# Refining a nanobody against a RelE/StbE family toxin

The starting design is a 115-residue nanobody directed at a bacterial addiction module toxin of the RelE/StbE family. All structures and binding outcomes described here are computed, not measured.

Target sequence: MFQIVASTKFLKDLKLLKKRSRADFDLLEAFITKLSISGHEGVDKKHRPHKLKGEYSGYWECHVKPDLLLIWNENSEILLLELVRTGTHSDLF

Starting binder: QLQLVESGGGLVQAGGSMRLSCAASRNIAAAYGGWHRQAPGKQRELVAKITLFETTYADSVKGRFTISRDNTKNTVYLQMNSLKVEDTAVYYCAAYDVQNERTYWGQGTQVTVSS

The two are predicted to dock like this:
Amino acid sequence: MFQIVASTKFLKDLKLLKKRSRADFDLLEAFITKLSISGHEGVDKKHRPHKLKGEYSGYWECHVKPDLLLIWNENSEILLLELVRTGTHSDLF
Amino acid sequence: QLQLVESGGGLVQAGGSMRLSCAASRNIAAAYGGWHRQAPGKQRELVAKITLFETTYADSVKGRFTISRDNTKNTVYLQMNSLKVEDTAVYYCAAYDVQNERTYWGQGTQVTVSS
């Protein structure tokens, strides 16, 4: 299982999400808990996990729900999963 | 099937401290870990819960009880300080297993606070 760490930007994103929708906040927590088991390899295809390009080149993204995105990084050598950003497409792009 | 194994209950004097532990029988990712209690003649109430990003406490225990988690051991702890006679109850742990989408409960452990 991966150890989870969160960036300062992610924590700010999380506070905004919680204010907008407690349900989405709870969904995201459950999703990330499951993500910590196997990283991107355990993500169901319906969430469309993929690597980003550009600014976040090499980082992973998926759709927790259609307009709720999660961006994270994996370091499998030390079993570390860094939470980078979350929010709607509008929030992040 | 997931089993939760509780330990640490017993008898303690008022003002004392006690630590409860709740270990999962196998490695799981639990989105929720928590402690509830039921005193005689009362309804079961939430004492503390821990999720990935939050902790929550009942008002009656804030500042005295601390919930924590060790994910490498699949264990949730409840550190209880400054115990009062009204903390006497059966304490139950609970965990939500994200893979099975089920909440599992321990069998409960008695905590008795004597004056």

Residues are numbered sequentially along each chain, without an antibody numbering scheme.

The binder sits against a mostly helical surface, using all three of its CDR loops. In CDR1, A29 touches target I37 and A31 touches target A30. In CDR2, T51 hydrogen-bonds to target E29, and L52 rests on target I32. Binder F53 lies among target F10, L14, E29, I32 and L83, with a backbone hydrogen bond to E29. Its neighbour E54 forms salt bridges with target K18 and R22, leans on target F25, and sits near the like charge of target E29. In CDR3, V98 meets target A30, T33 and K34, while Q99 touches target I37.

## Round 1: F to R at position 53

It would seem that F to R at position 53 leaves predicted affinity for the target far lower. The variant has no reliable pose, so its contacts are unknown. Phenylalanine occupies a largely hydrophobic pocket, where burying arginine's charge is probably costly.

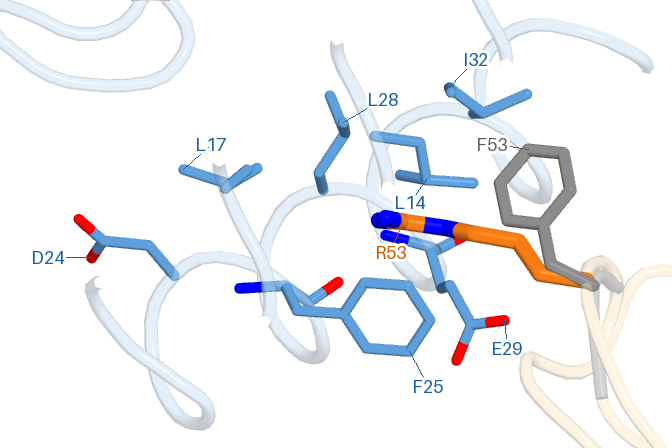
F to R at position 53, laid onto the earlier pose, with the old side chain gray, the new one orange, and target residues including L14, F25, E29 and I32 blue. Dashes in these pictures mark polar contacts in a single prediction; the discussion ignores those that don't recur across predictions.

## Round 2: T to S at position 51

The variant with T to S at position 51 gives a predicted affinity gain and becomes the best design so far. Serine keeps the hydrogen bond to target E29, and shedding threonine's methyl group may let CDR2 settle more comfortably. Binder K49 also comes near target R22, a pairing of positive charges that does not explain the gain.

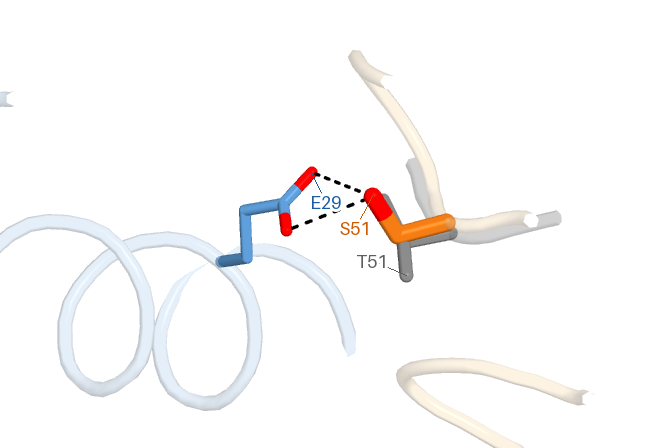
T to S at position 51, beside target E29.

## Round 3: F to H at position 53

When you put F to H at position 53 into the binder, computed affinity falls sharply. No dependable pose emerges. Histidine keeps a flat ring, but a smaller, more polar one, which probably serves poorly against target F10, L14 and L83.

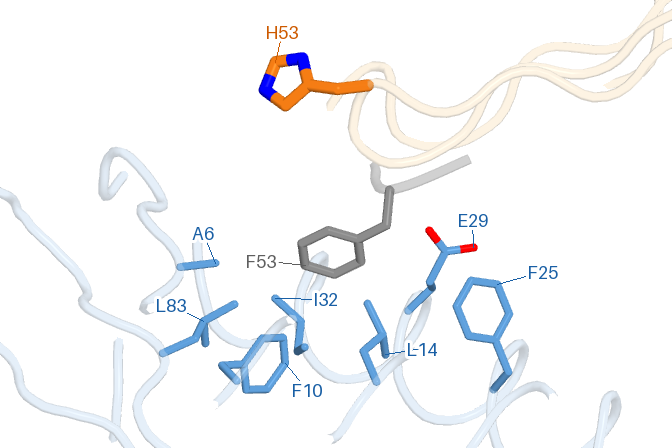
F to H at position 53, overlaid on the earlier pose among target F10, L14, I32 and L83.

## Round 4: L to V at position 52, F to P at position 53

Following L to V at position 52 and F to P at position 53, the binder is predicted to bind much more weakly. In the best design so far, both residues touch target I32 and make backbone hydrogen bonds to target E29; the variant cannot be placed with confidence. Valine has less reach than leucine, and proline lacks both the aromatic ring and the backbone NH. Either mutation could contribute.

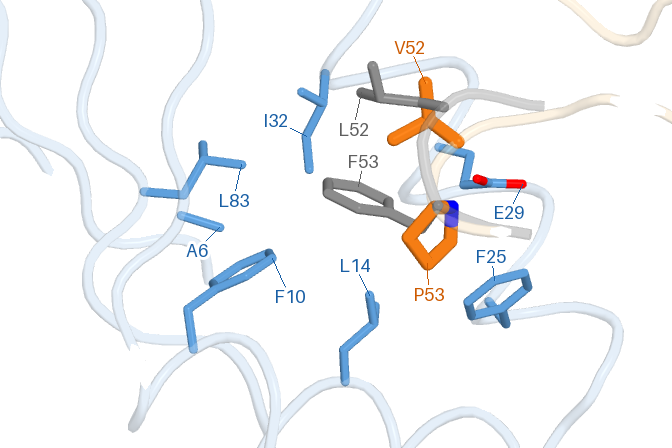
L to V at position 52 and F to P at position 53, laid onto the earlier pose near target F10, L14, E29 and I32.

## Round 5: K to H at position 49

With K to H at position 49, binding is expected to decrease greatly relative to the best design so far. Binder K49 sits near the like charge of target R22, so replacing it might look helpful, yet the variant finds no convincing pose. The contacts do not explain this loss.

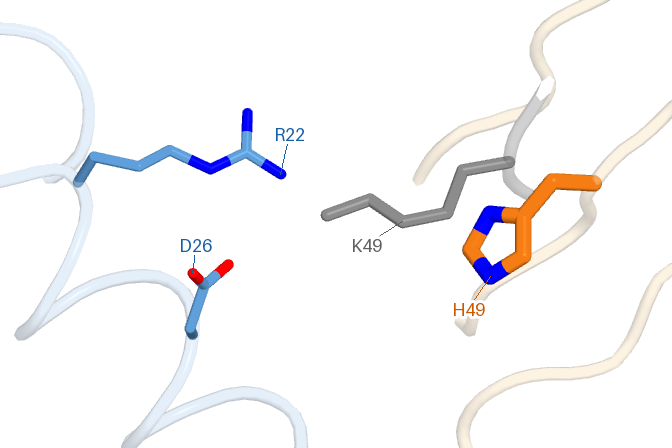
K to H at position 49, with target R22 and D26.

## Round 6: F to I at position 53, V to A at position 98

Combining F to I at position 53 with V to A at position 98 likely makes a looser binder, by prediction. I53 touches target L14, F25, E29 and I32, but loses F10, L83 and the backbone hydrogen bond. A98 keeps target T33 and K34 but loses target A30. Both smaller side chains seem to fill their sites less fully, though their effects cannot be separated.

Elsewhere, binder L52 loses its backbone bond to target E29, and CDR1 trades contacts. Binder A29 and A31 leave target I37 and A30, while binder A30 meets target I37 and binder Y32 meets target E29 and T33.

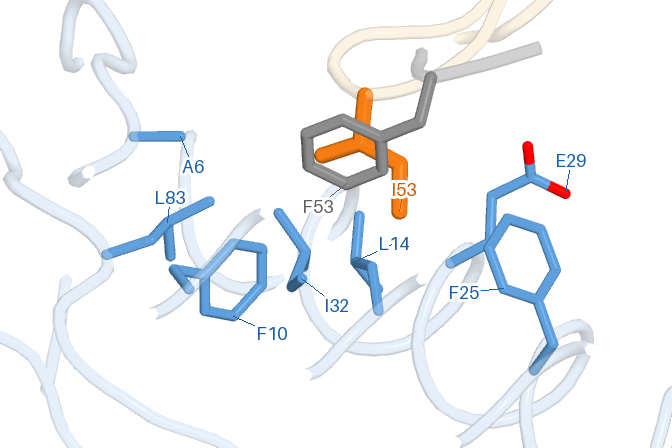
F to I at position 53, among target F10, L14, F25, I32 and L83.

## Round 7: V to Q at position 98

It would seem that V to Q at position 98 leaves modelled affinity much lower. Valine fits against target A30, T33 and K34, whereas glutamine keeps only T33. Binder L52 gains contact with target E29 and T33, but binder A29 and A31 lose their packing, and K49 moves away from target R22. A compact nonpolar side chain apparently suits this helix face better than a long polar one.

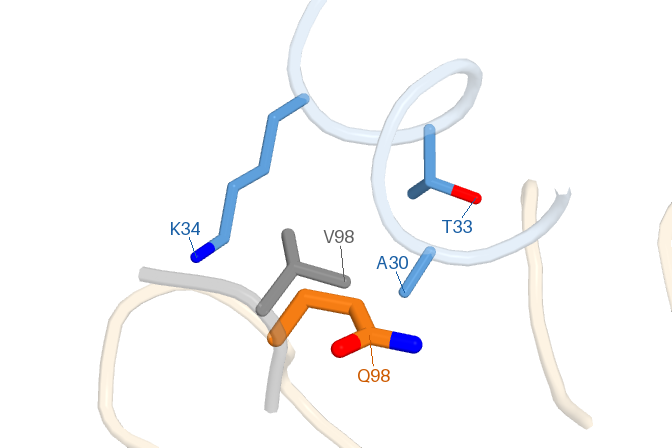
V to Q at position 98, beside target A30, T33 and K34.

## Round 8: A to I at position 29, T to I at position 55

The variant with A to I at position 29 and T to I at position 55 yields a predicted affinity gain, and both mutations are carried forward. I29 keeps alanine's contact with target I37 and also reaches target M1, extending the hydrophobic contact. Position 55 has no consistent target contact before or after. The added reach is a plausible explanation, but an indirect contribution from I55 is also possible.

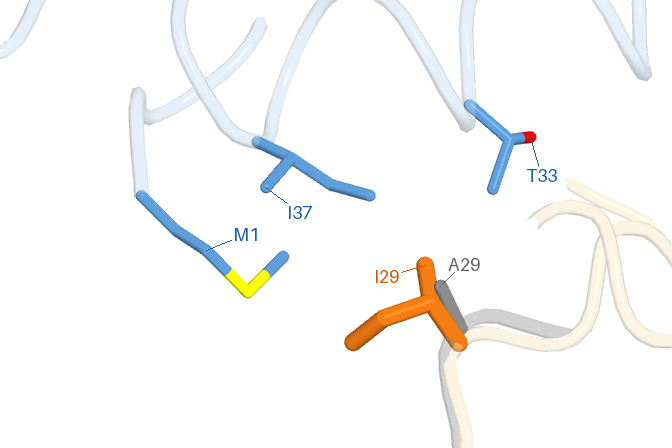
A to I at position 29, with target M1, T33 and I37.

## Round 9: F to Y at position 53, V to S at position 98

When you put F to Y at position 53 and V to S at position 98 into the binder, predicted affinity drops steeply. The resulting pose is too uncertain to interpret. Each mutation brings a hydroxyl to a site that held a nonpolar side chain, and burying either without a hydrogen-bond partner could be costly.

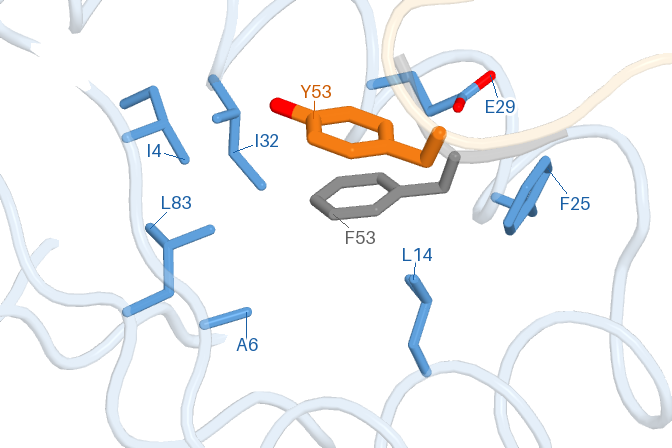
F to Y at position 53, overlaid on the earlier pose near target I4, A6, L14 and L83.

## Round 10: Y to W at position 32

Following Y to W at position 32, the binder is predicted to bind more strongly, and this becomes the best design so far. Neither residue touches the target consistently, so direct contacts do not explain the gain. The larger ring may help support the binder's own loops.

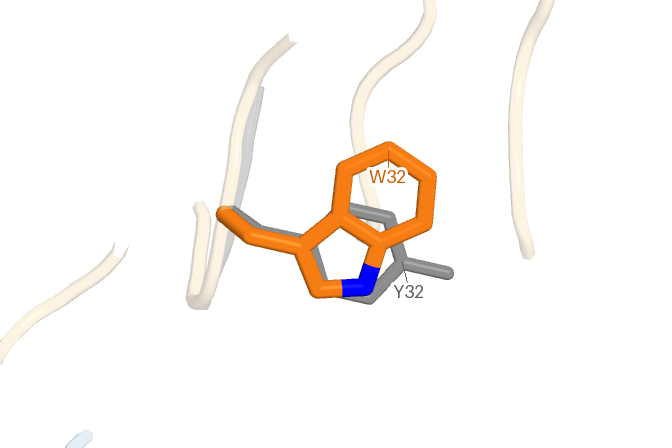
Y to W at position 32, with no target residue close enough to draw.

## Round 11: F to I at position 53, E to W at position 54

Once F to I at position 53 and E to W at position 54 are introduced, binding is expected to decrease greatly. In the best design so far, F53 touches target F10, L11, L14, E29 and L83. Isoleucine meets only L14, E29 and I32, without the backbone hydrogen bond. W54 lies against target L14, K15, K18 and F25 but cannot replace glutamate's salt bridges.

Binder K49 gains a salt bridge to target E29, and S51 gains packing there, while binder I29, L52 and Q99 lose target M1, I32 and I37, respectively. The new contacts apparently cannot offset what is lost.

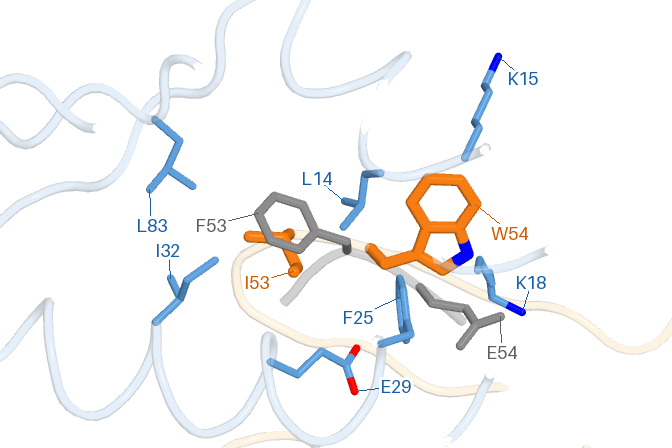
F to I at position 53 and E to W at position 54, with target L14, K15, K18, F25 and E29.

## Round 12: A to L at position 30

A to L at position 30 likely makes a much looser binder, according to the prediction. Both side chains only graze target T33, and binder F53 gains contact with target I32, so the contacts leave the loss unexplained. Extra bulk may disturb the shape of CDR1.

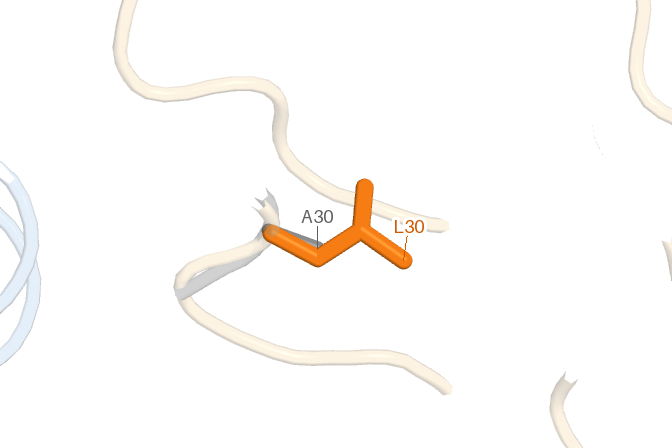
A to L at position 30, with no target residue near enough to show.

## Round 13: F to D at position 53, E to Y at position 54

It would seem that F to D at position 53 with E to Y at position 54 leaves computed affinity far lower. No trustworthy pose remains. Aspartate would put a negative charge in the hydrophobic pocket, close to target E29, while tyrosine cannot form salt bridges with target K18 and R22. Both may hurt.

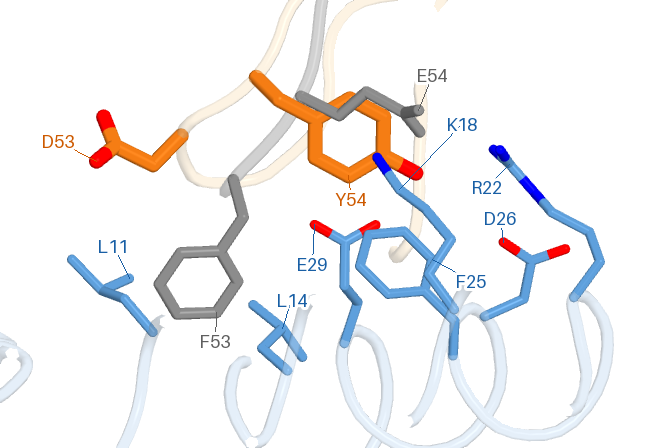
F to D at position 53 and E to Y at position 54, laid onto the earlier pose near target L14, K18, R22 and E29.

## Round 14: E to Y at position 54, V to Q at position 98

The variant with E to Y at position 54 and V to Q at position 98 shows a large predicted affinity loss. It cannot be placed reliably, even with F53 intact. Giving up the salt bridges probably matters, but Q98 is damaging by itself in round 7, so tyrosine's share is unclear.

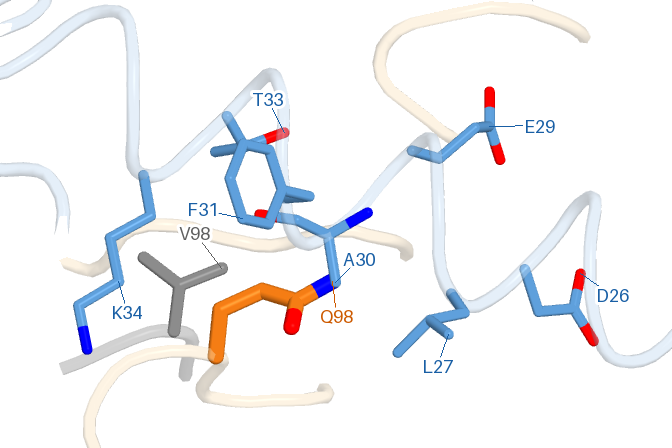
V to Q at position 98, overlaid on the earlier pose beside target A30, T33 and K34.

## Round 15: F to K at position 53

When you put F to K at position 53 into the binder, modelled affinity falls a long way. As with arginine, no clear pose emerges. Lysine's flexible chain and charged tip seem a poor substitute for a ring nestled among target F10, L11, L14 and L83.

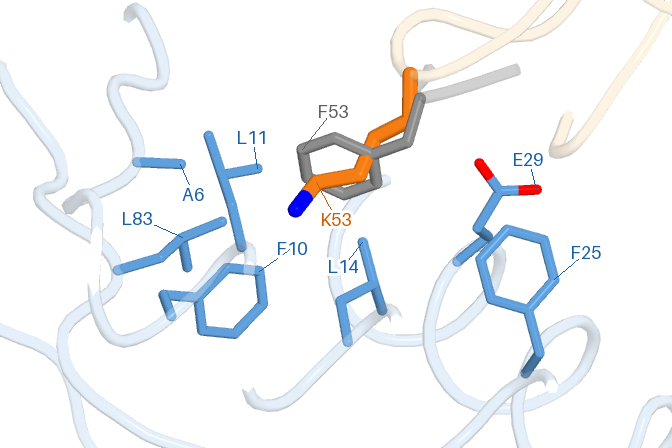
F to K at position 53, laid onto the earlier pose among target F10, L11, L14 and L83.

## Round 16: A to V at position 30, E to T at position 54

Following A to V at position 30 and E to T at position 54, the binder is predicted to bind far more weakly. T54 still touches target F25 but loses the salt bridges to K18 and R22. V30, like alanine, only brushes target T33, and binder F53 again picks up target I32. The lost charge pairing is a reasonable suspect, but so is added bulk at position 30, given round 12.

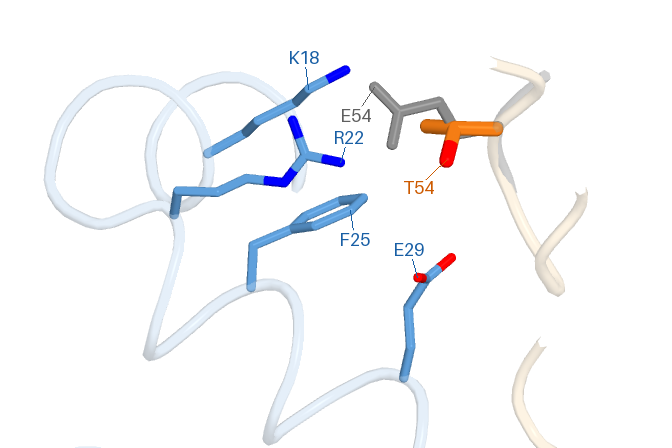
E to T at position 54, with target K18, R22, F25 and E29.

## Round 17: I to A at position 29, N to Y at position 100

With I to A at position 29 and N to Y at position 100, binding is expected to stay about level with the best design so far, which is retained. Binder A29 keeps target I37 but loses M1, and position 100 makes no lasting target contact in either form. A salt bridge that binder E101 has by now formed with target K34 also disappears. Either these contacts are worth little, or tyrosine compensates indirectly.

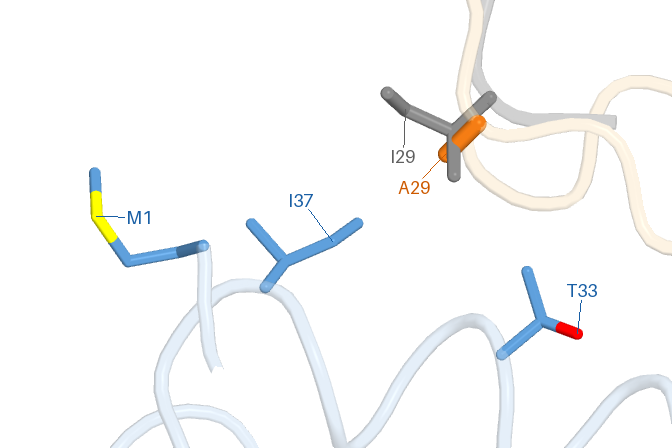
I to A at position 29, with target M1, T33 and I37.

## Round 18: E to W at position 101

E to W at position 101 likely makes the binder neither tighter nor looser in the prediction, and it is not kept. Tryptophan exchanges the salt bridge to target K34 for packing against target A30 and K34, while binder Q99 loses target I37. The gains and losses appear to balance.

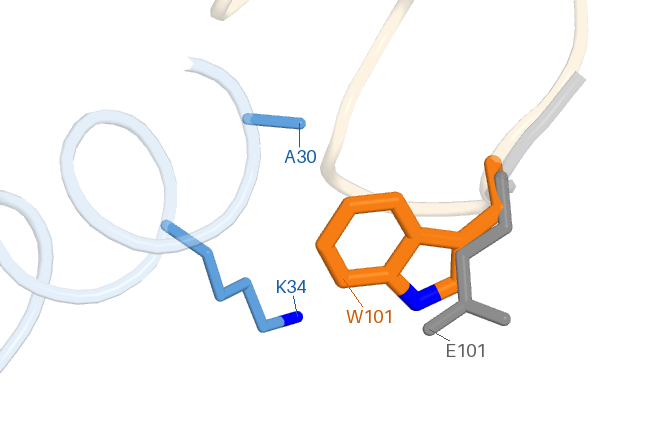
E to W at position 101, beside target A30 and K34.

## The final design and what the target wants

The best design overall comes from round 10, and its predicted binding is far better than the starting design's, with a confidently modelled interface. It carries A to I at position 29, Y to W at position 32, T to S at position 51 and T to I at position 55.

Final binder: QLQLVESGGGLVQAGGSMRLSCAASRNIIAAWGGWHRQAPGKQRELVAKISLFEITYADSVKGRFTISRDNTKNTVYLQMNSLKVEDTAVYYCAAYDVQNERTYWGQGTQVTVSS

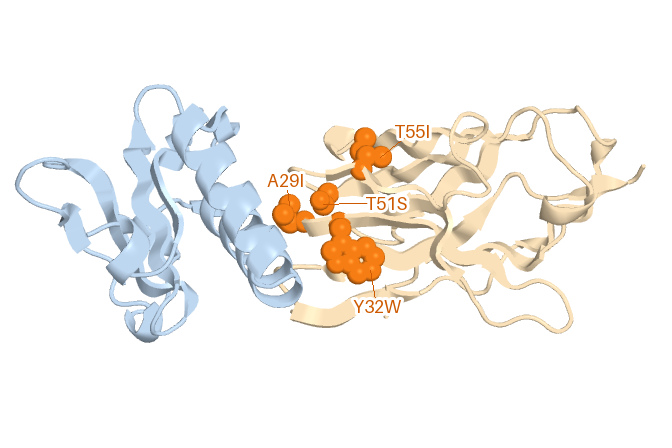
The whole final complex, with the target pale blue, the binder pale orange and the side chains that differ from the start as orange spheres.

The predictions favor an interface centred on CDR2, with phenylalanine at position 53 filling the pocket formed by target F10, L11, L14 and L83. Around it, they favor a small hydroxyl side chain at position 51 and a backbone at 52 and 53 able to hydrogen-bond to target E29. Glutamate at 54 complements target K18 and R22, although it is only ever replaced alongside another mutation. In CDR3, compact, nonpolar valine at 98 suits target A30, T33 and K34.

Away from this core, the predictions favor binder W32, K49 over histidine, and a small alanine at 30, for reasons the contacts do not reveal. Binder I29 and I55 help as a pair, though I29 may be dispensable, and positions 100 and 101 appear more tolerant. The changes to avoid, on these predictions, are charged, polar or smaller residues at 53, polar residues at 98, extra bulk at 30 and, less certainly, loss of the negative charge at 54.